# A Helical Minibinder Against Ependymin

The target is ependymin from the Clupeiformes, the herrings and their relatives.

Target sequence: MRLTGLLCVALWSASAVVLAEHQPCRPPPQTHGNLWVTAAKGAPASVGEFNYDSQARKLHFKDDALHVNKTDHLEMLIFFEEGIFYDIDSHNQSCHKKTLQSTYHCLEVPPNATHVTEGYLGSEFIGDQGVRMRKWRKRVPELDGVVTVATTSCGCVTLFATLFTDSNDVLVFNFLDVEMKVKNPLEVFVPPSYCDGVALEEEGDTFFGLFH

Starting design: SRMEDILERFVQTFFPEEREIAASLAKKLLEKFQGDEERYKNSEGKDKENDILFDVMSEVINYIYFLRKQ

Structure prediction before any mutation:
Amino acid sequence: MRLTGLLCVALWSASAVVLAEHQPCRPPPQTHGNLWVTAAKGAPASVGEFNYDSQARKLHFKDDALHVNKTDHLEMLIFFEEGIFYDIDSHNQSCHKKTLQSTYHCLEVPPNATHVTEGYLGSEFIGDQGVRMRKWRKRVPELDGVVTVATTSCGCVTLFATLFTDSNDVLVFNFLDVEMKVKNPLEVFVPPSYCDGVALEEEGDTFFGLFH
Amino acid sequence: SRMEDILERFVQTFFPEEREIAASLAKKLLEKFQGDEERYKNSEGKDKENDILFDVMSEVINYIYFLRKQ
């Protein structure tokens, strides 16, 4: 028996059950994990922890300054429903409240995304340690590009995502060690006290722009 | 080629310390996926290239992350 043959048969059989898999799946209600974000050109990598509540549509991300040699620390609290985010600097205890200029992000499959394929996501050299995934694609004119997301086949957990711009820049999101719970649920989505009373700035950004 | 240029930048940006291994793996995976007509049969042109690049980058990242944990 050949390992390649078994993998091909398993993939072929899974692909035959396609119709239900063409609908975007529902994300888990709460996730926590690590997120690595890198642009292939321009922006430095961001590595940090995220907490996402898909029902309340809230995201908290805080970079791990120990893994990046930079003076700017990225911490943000995004309220997708309200269309705002807080740009937080806990070292200086400063906070800016800004407009979120688009609801598109990659924590879950974008609305009306096209199913691209189903398969196995893993390293060839690690062998059988991968995970079955579904890949989804959405052209987003507001971003001048295409968002692509891979999720687990069961549970709809985002594993990997990209934004390919029409100018061939790429932004890569790698989701690691994801758990189906949030860290510190009573506090994680509460802005720090020094954010109290800050005025909403008219200037803002898209979710993807925060990592450029 | 476009795909090779993008992968070269990706390796340099993500994996400066593992550049040789990551570049070698990316090249291998690109050839493997370019030959997998069934996997990409519903994609054409730049979309197909992006889908291939997506898969190459994902596997390279997972492999290097595995190496770093050893």

The 70-residue binder lays its third helix across the target's β-strands. There, binder Phe54 sits among target Lys135, Thr148 to Ala150 and Phe160 to Thr162, while binder Asp47, Asp51 and Asp55 pair with basic side chains. The first helix meets target Thr38, Ala40 and Asn168, and the second reaches the target loop bearing Glu124 and Phe125.

All structures and changes in binding described here come from computation, not measurement. Each step makes one mutation in the reference, the best binder so far.

## Step 1: M3Q

Versus the reference, M3Q is predicted to bind better. Neither methionine nor glutamine at this first-helix position keeps a steady hold on the target. Elsewhere, binder Thr13 gains packing against target Ala40, while binder Phe54 and Met57 lose target Val149 and Phe160, respectively. These shifts do not clearly explain the gain. M3Q is carried forward.

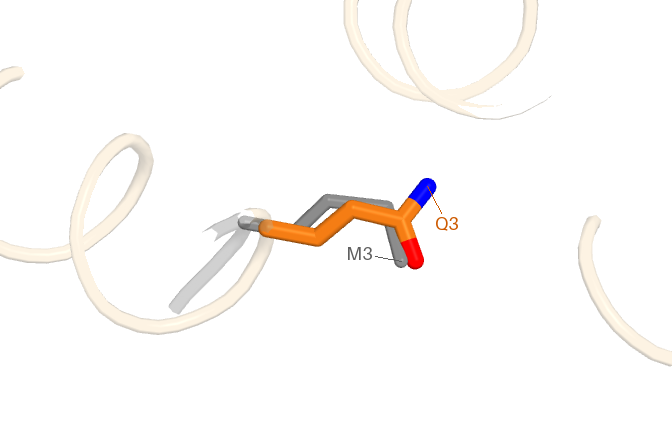
M3Q, with the old side chain gray and the new one orange; target residues, blue in other close-ups, are too distant to be drawn. Only one of the repeated predictions is pictured each time, with dashes for its possible hydrogen bonds; the text counts only contacts that most of the models share.

## Step 2: R2H

For the R2H variant, we'd expect weaker binding than the reference's. In the binder's first helix, Arg2 both packs against and hydrogen-bonds to target Asn168. Histidine keeps only the packing, perhaps for lack of reach, and binder Thr13 loses its packing and hydrogen bond with target Ala40. Arg2 stays.

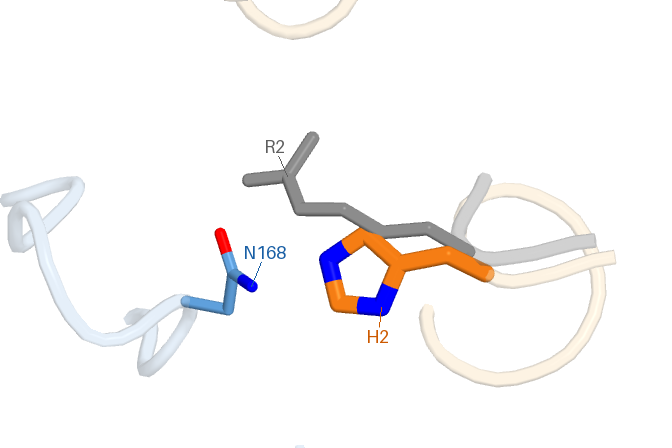
R2H beside target Asn168, with the old binder laid onto the new pose.

## Step 3: D51Y

D51Y likely makes a far poorer binder than the reference. Asp51, in the binder's third helix, forms a salt bridge with target Arg137 and a backbone hydrogen bond to target Lys135. The variant cannot be placed reliably, so its contacts are unknown. Plausibly, a bulky neutral ring both removes the charge pairing and crowds the site. Asp51 is kept.

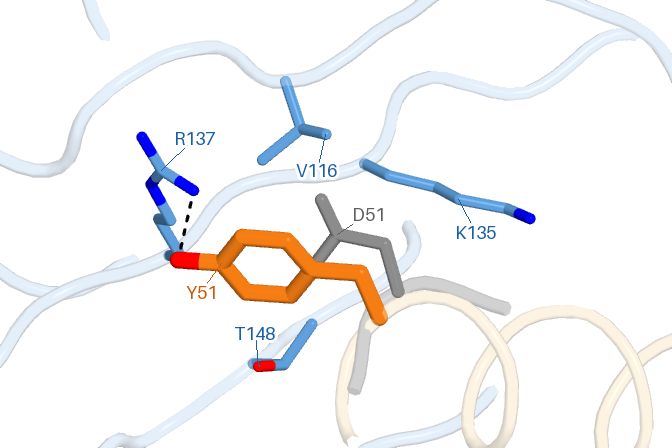
D51Y among target Val116, Lys135, Arg137 and Thr148.

## Step 4: F66V

F66V hurts binding in the prediction. Late in the third helix, binder Phe66 rests against target Ile126, whereas valine only grazes target Gln129. Losing this hydrophobic contact may account for the decline, though contacts shift elsewhere too, including lost hydrogen bonds from the first helix to the target backbone. The reference stands.

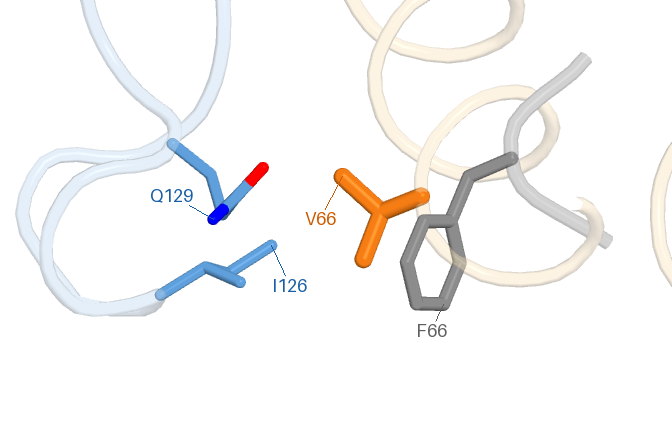
F66V near target Ile126 and Gln129.

## Step 5: R39K

Compared with the reference, R39K is predicted to bind worse. Arg39, in a binder loop, brushes target Thr117, Tyr120 and Met133. Lysine preserves the charge but makes no lasting contact, and binder Thr13 again lets go of target Ala40. The broad guanidinium group may suit this surface better, though such light contacts are thin evidence. Arg39 remains.

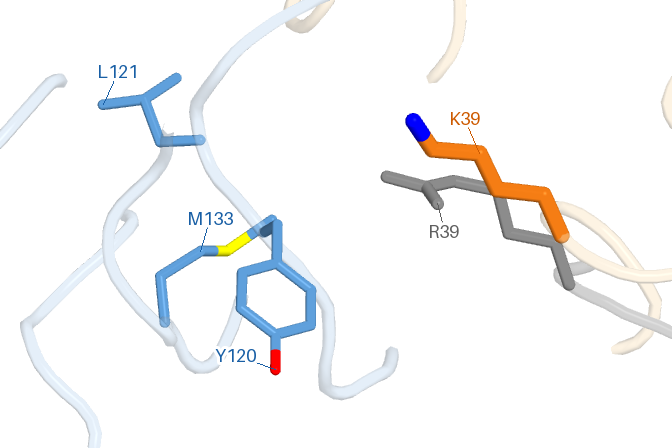
R39K near target Tyr120, Leu121 and Met133.

## Step 6: F54W

With F54W, we'd expect binding to be far weaker than the reference's. From the third helix, binder Phe54 fits against target Lys135, Thr148, Ala150, Phe160, Ala161 and Thr162. No dependable arrangement emerges with tryptophan. Both residues are aromatic, which suggests that the site cannot accommodate the larger indole. The mutation is dropped.

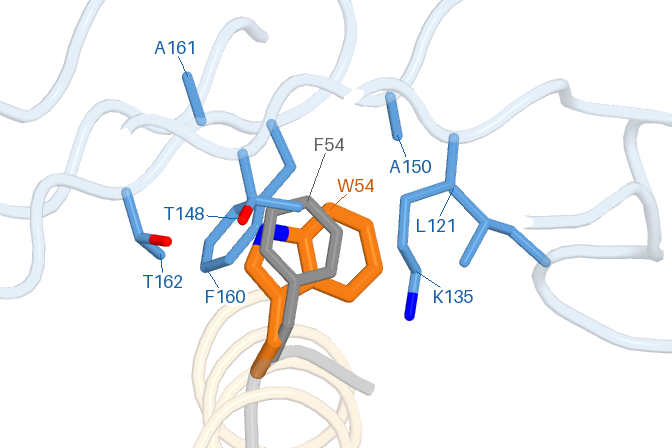
F54W among target Leu121, Lys135, Thr148, Ala150 and Phe160 to Thr162.

## Step 7: R9L

R9L gives what is likely a poorer binder than the reference. Binder Arg9, in the first helix, hydrogen-bonds to the backbone of target Asn168. Leucine's side chain cannot do so and lies against target Ala40 and Lys41, while binder Thr13 loses its hold on that alanine. The new packing apparently does not repay the lost hydrogen bonds. Arg9 stays.

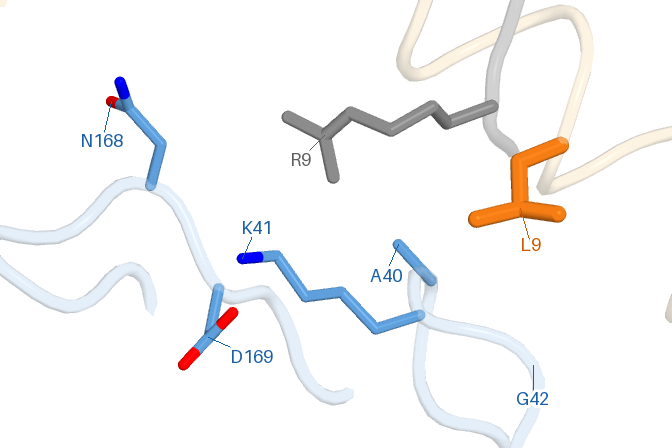
R9L with target Ala40, Lys41, Gly42, Asn168 and Asp169.

## Step 8: I6L

In the model, I6L neither helps nor hurts binding. Binder Ile6, in the first helix, skims target Asn168, and leucine adds equally faint contacts with target Ala40 and Val170. So loose a fit probably distinguishes little between two hydrophobic isomers. The reference keeps Ile6.

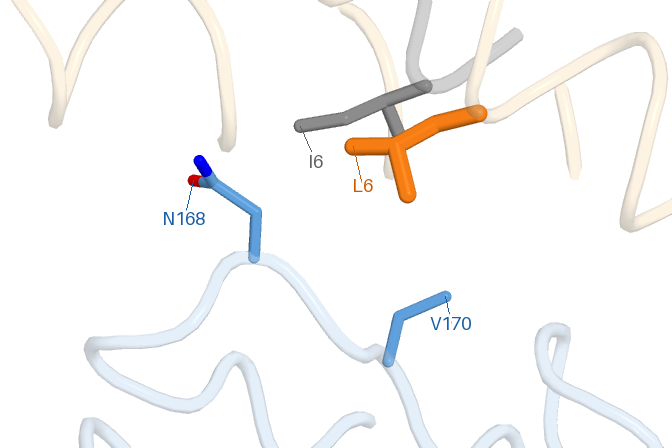
I6L beside target Asn168 and Val170.

## Step 9: D55A

Against the reference, D55A is predicted to bind far worse. Binder Asp55 forms a salt bridge from the third helix to target Lys135, and the alanine variant finds no convincing position on the target. The carboxylate may be needed to compensate that lysine's charge where binder Phe54 partly covers it. Asp55 is retained.

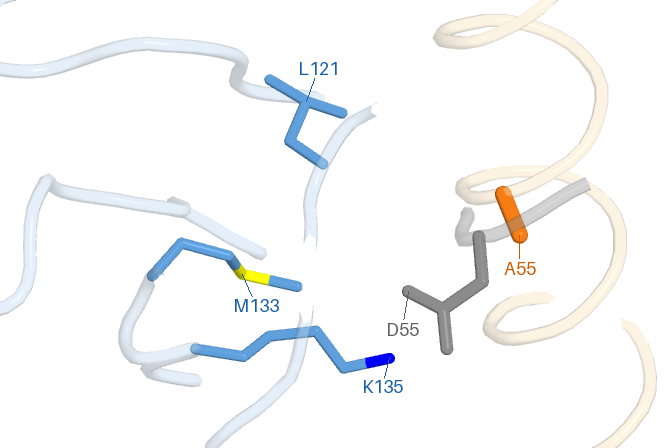
D55A near target Leu121, Met133 and Lys135.

## Step 10: D47E

For D47E, the expectation is weaker binding than the reference's. At this third-helix position, aspartate and glutamate both pack against target Arg137 and form a salt bridge with it, so the local contacts offer no explanation. The extra methylene may nudge the whole binder, whose Arg9 and Thr13 lose their hydrogen bonds to the target backbone. Asp47 remains.

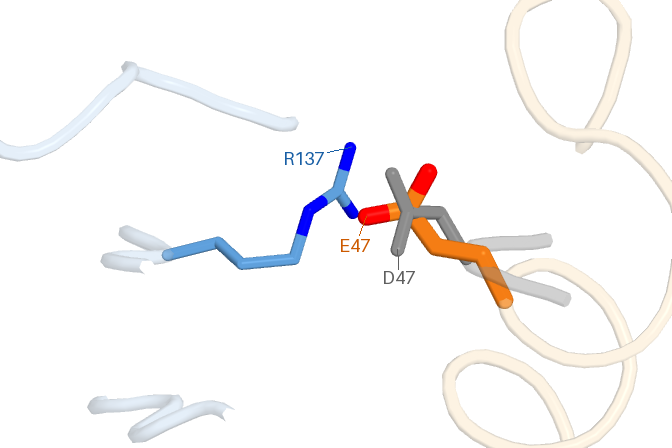
D47E beside target Arg137.

## Step 11: R2Y

R2Y likely yields a better binder than the reference. Tyrosine keeps the packing against target Asn168 but not arginine's hydrogen bond. Binder Arg9 gains a salt bridge with target Asp169, and binder Phe14 and Phe15 settle against target Trp36.

Histidine gives up the same hydrogen bond and fares worse, so that bond alone cannot decide the outcome; the larger ring may seat the first helix more favorably. R2Y joins M3Q in the reference.

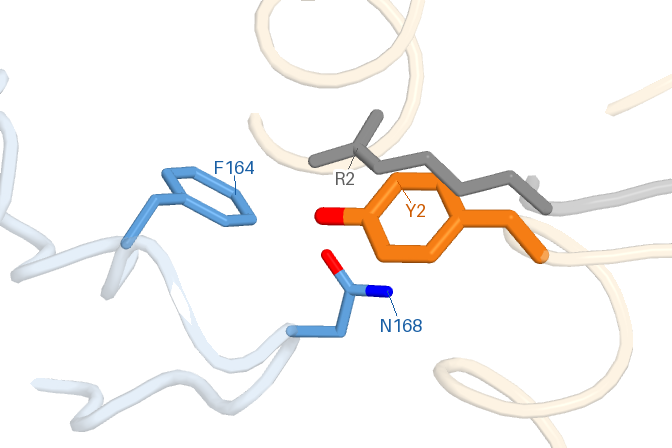
R2Y with target Phe164 and Asn168.

## Step 12: S43L

Evaluating S43L leaves predicted binding about where it was. In a binder loop, Ser43 lightly touches target Val116 and Arg137, and leucine packs more fully against the arginine. Binder Asp47 and Asp51 gain salt bridges, but binder Arg9 loses its bonds to target Asn168 and Asp169. Gains and losses may cancel, and Ser43 is kept.

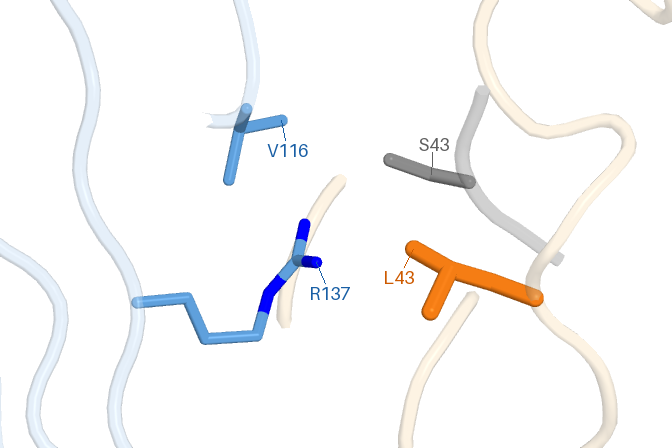
S43L near target Val116 and Arg137.

## Step 13: I61P

Relative to the reference, I61P is predicted to bind worse. Binder Ile61 packs from the third helix against target Trp36, Phe160 and Asn174; proline retains only the last. Proline also lacks the amide hydrogen used in helical bonding, and a distorted helix could explain why binder Leu25 and Phe66 leave target Phe125 and Ile126. The reference is unchanged.

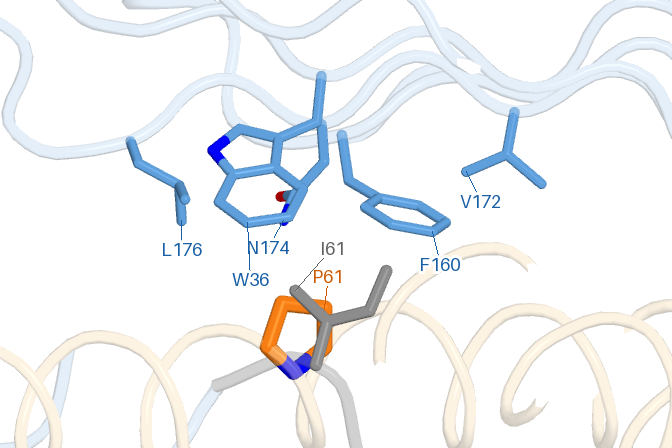
I61P among target Trp36, Phe160, Val172, Asn174 and Leu176.

## Step 14: Y2N

We'd expect the Y2N variant to bind more weakly than the reference. Where binder Tyr2 packs against target Asn168, asparagine scarcely reaches it, and binder Phe14 and Phe15 come away from target Trp36. Together with R2H, this suggests that position 2 benefits from a large, far-reaching side chain. Tyr2 stays.

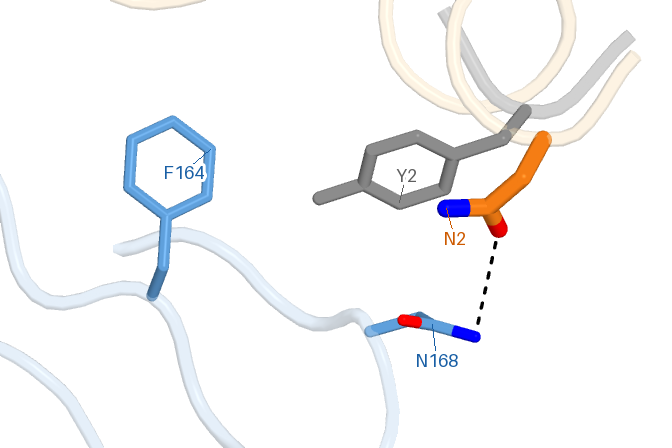
Y2N with target Phe164 and Asn168.

## Step 15: F15R

With F15R, the design is likely a better binder than the reference. In the loop after the first helix, binder Phe15 contacts target Trp36, whereas arginine lies against target Leu66. Binder Phe10 gains packing with target Thr38, and binder Thr13 hydrogen-bonds to that threonine and meets target Ala43. The arginine forms no salt bridge with the target, so the benefit may come from this resettling of the helix. F15R is carried forward.

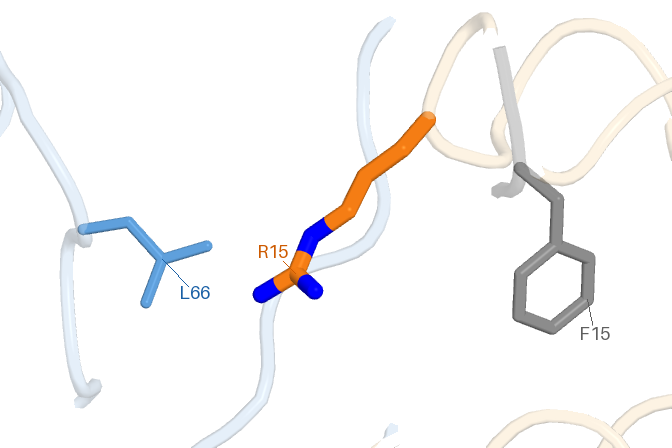
F15R beside target Leu66, with the old binder laid onto the new pose.

## Step 16: I6V

I6V is computed to neither improve nor impair binding. Binder Ile6 now packs against target Val170, while the shorter valine only brushes target Ala40, Asn168 and Val170. As with leucine, the exact aliphatic shape seems to matter little. Ile6 remains.

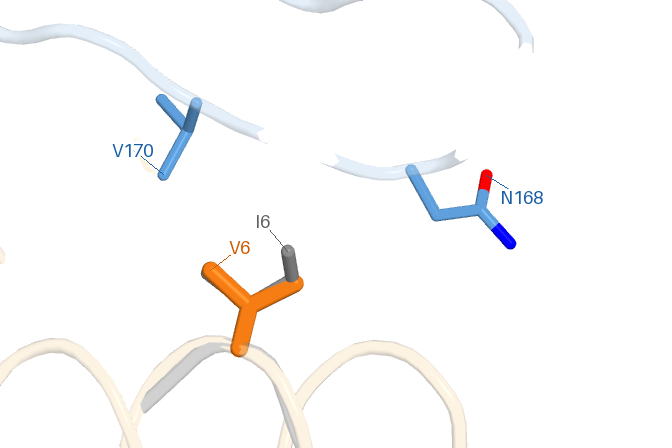
I6V beside target Asn168 and Val170.

## Step 17: M57K

Versus the reference, M57K is predicted to bind far worse. From the third helix, binder Met57 covers target Phe164, Val170 and Val172. The lysine variant has no trustworthy bound structure. Although similar in length, lysine would bring a charge into a hydrophobic patch, probably at a heavy cost in lost hydration. Met57 is retained.

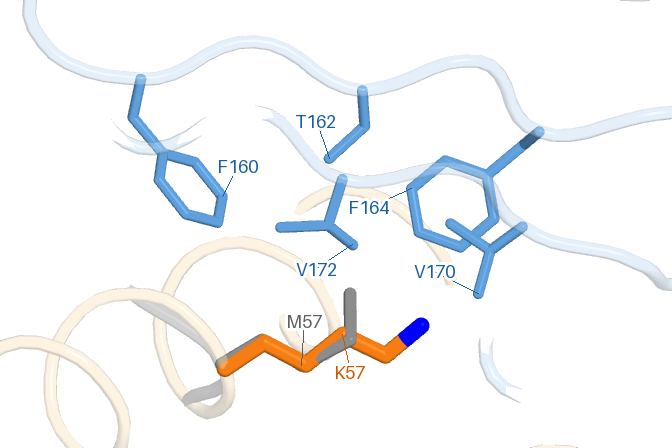
M57K, laid onto the earlier design's pose, with target Phe160, Thr162, Phe164, Val170 and Val172.

## Step 18: T13I

When modelled, T13I hurts binding. At the end of the first helix, binder Thr13 hydrogen-bonds to target Thr38, packs against it and target Gly42 and Ala43, and pairs backbone to backbone with target Ala45. Isoleucine keeps only the Thr38 packing. It lacks the hydroxyl, and its bulk may hold the target loop away. Thr13 stays.

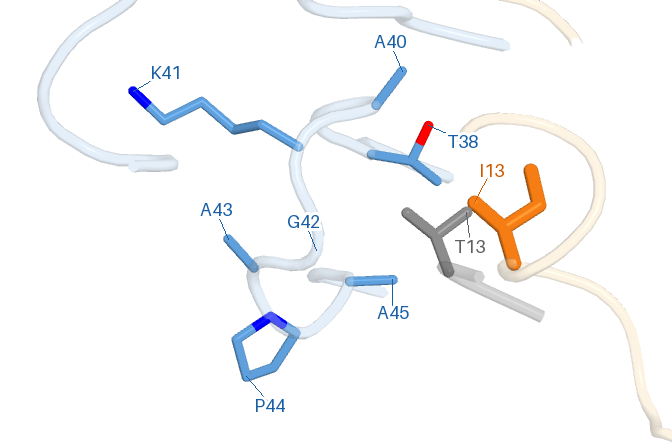
T13I with target Thr38 and the loop from Ala40 to Ala45.

## The resulting design and what the target wants

The best design is the reference set in step 15. It carries R2Y, M3Q and F15R and is predicted to bind far better than the start, with a confidently modelled interface.

Final design: SYQEDILERFVQTFRPEEREIAASLAKKLLEKFQGDEERYKNSEGKDKENDILFDVMSEVINYIYFLRKQ

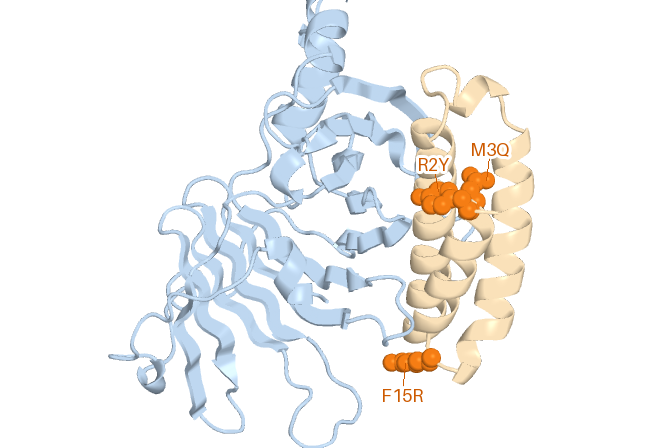
The final complex, with the target pale blue, the binder pale orange and the side chains that differ from the start as orange spheres.

The predictions favor a third helix that combines close hydrophobic fit with charge pairing. Binder position 54 suits phenylalanine, against target Ala150 and Phe160, and position 57 a nonpolar chain such as methionine, over target Phe164, Val170 and Val172. Aspartates at binder positions 47, 51 and 55 answer target Arg137 and Lys135. Farther along, binder Ile61 and Phe66 extend the packing to target Trp36 and Ile126.

The predicted gains all lie in or just after the binder's first helix: tyrosine at 2 against target Asn168, glutamine at 3 for reasons unclear, and arginine at 15 against target Leu66. The models also prefer the binder's hydrogen-bonding Arg9 and Thr13, and arginine over lysine at 39, while positions 6 and 43 tolerate the substitutions tried.

The predictions weigh most heavily against a larger ring at binder position 54, a charge at 57, and replacing the acids at 51 or 55. They also disfavor proline at 61, smaller side chains at 2 or 66, and even the lengthening of Asp47 to glutamate.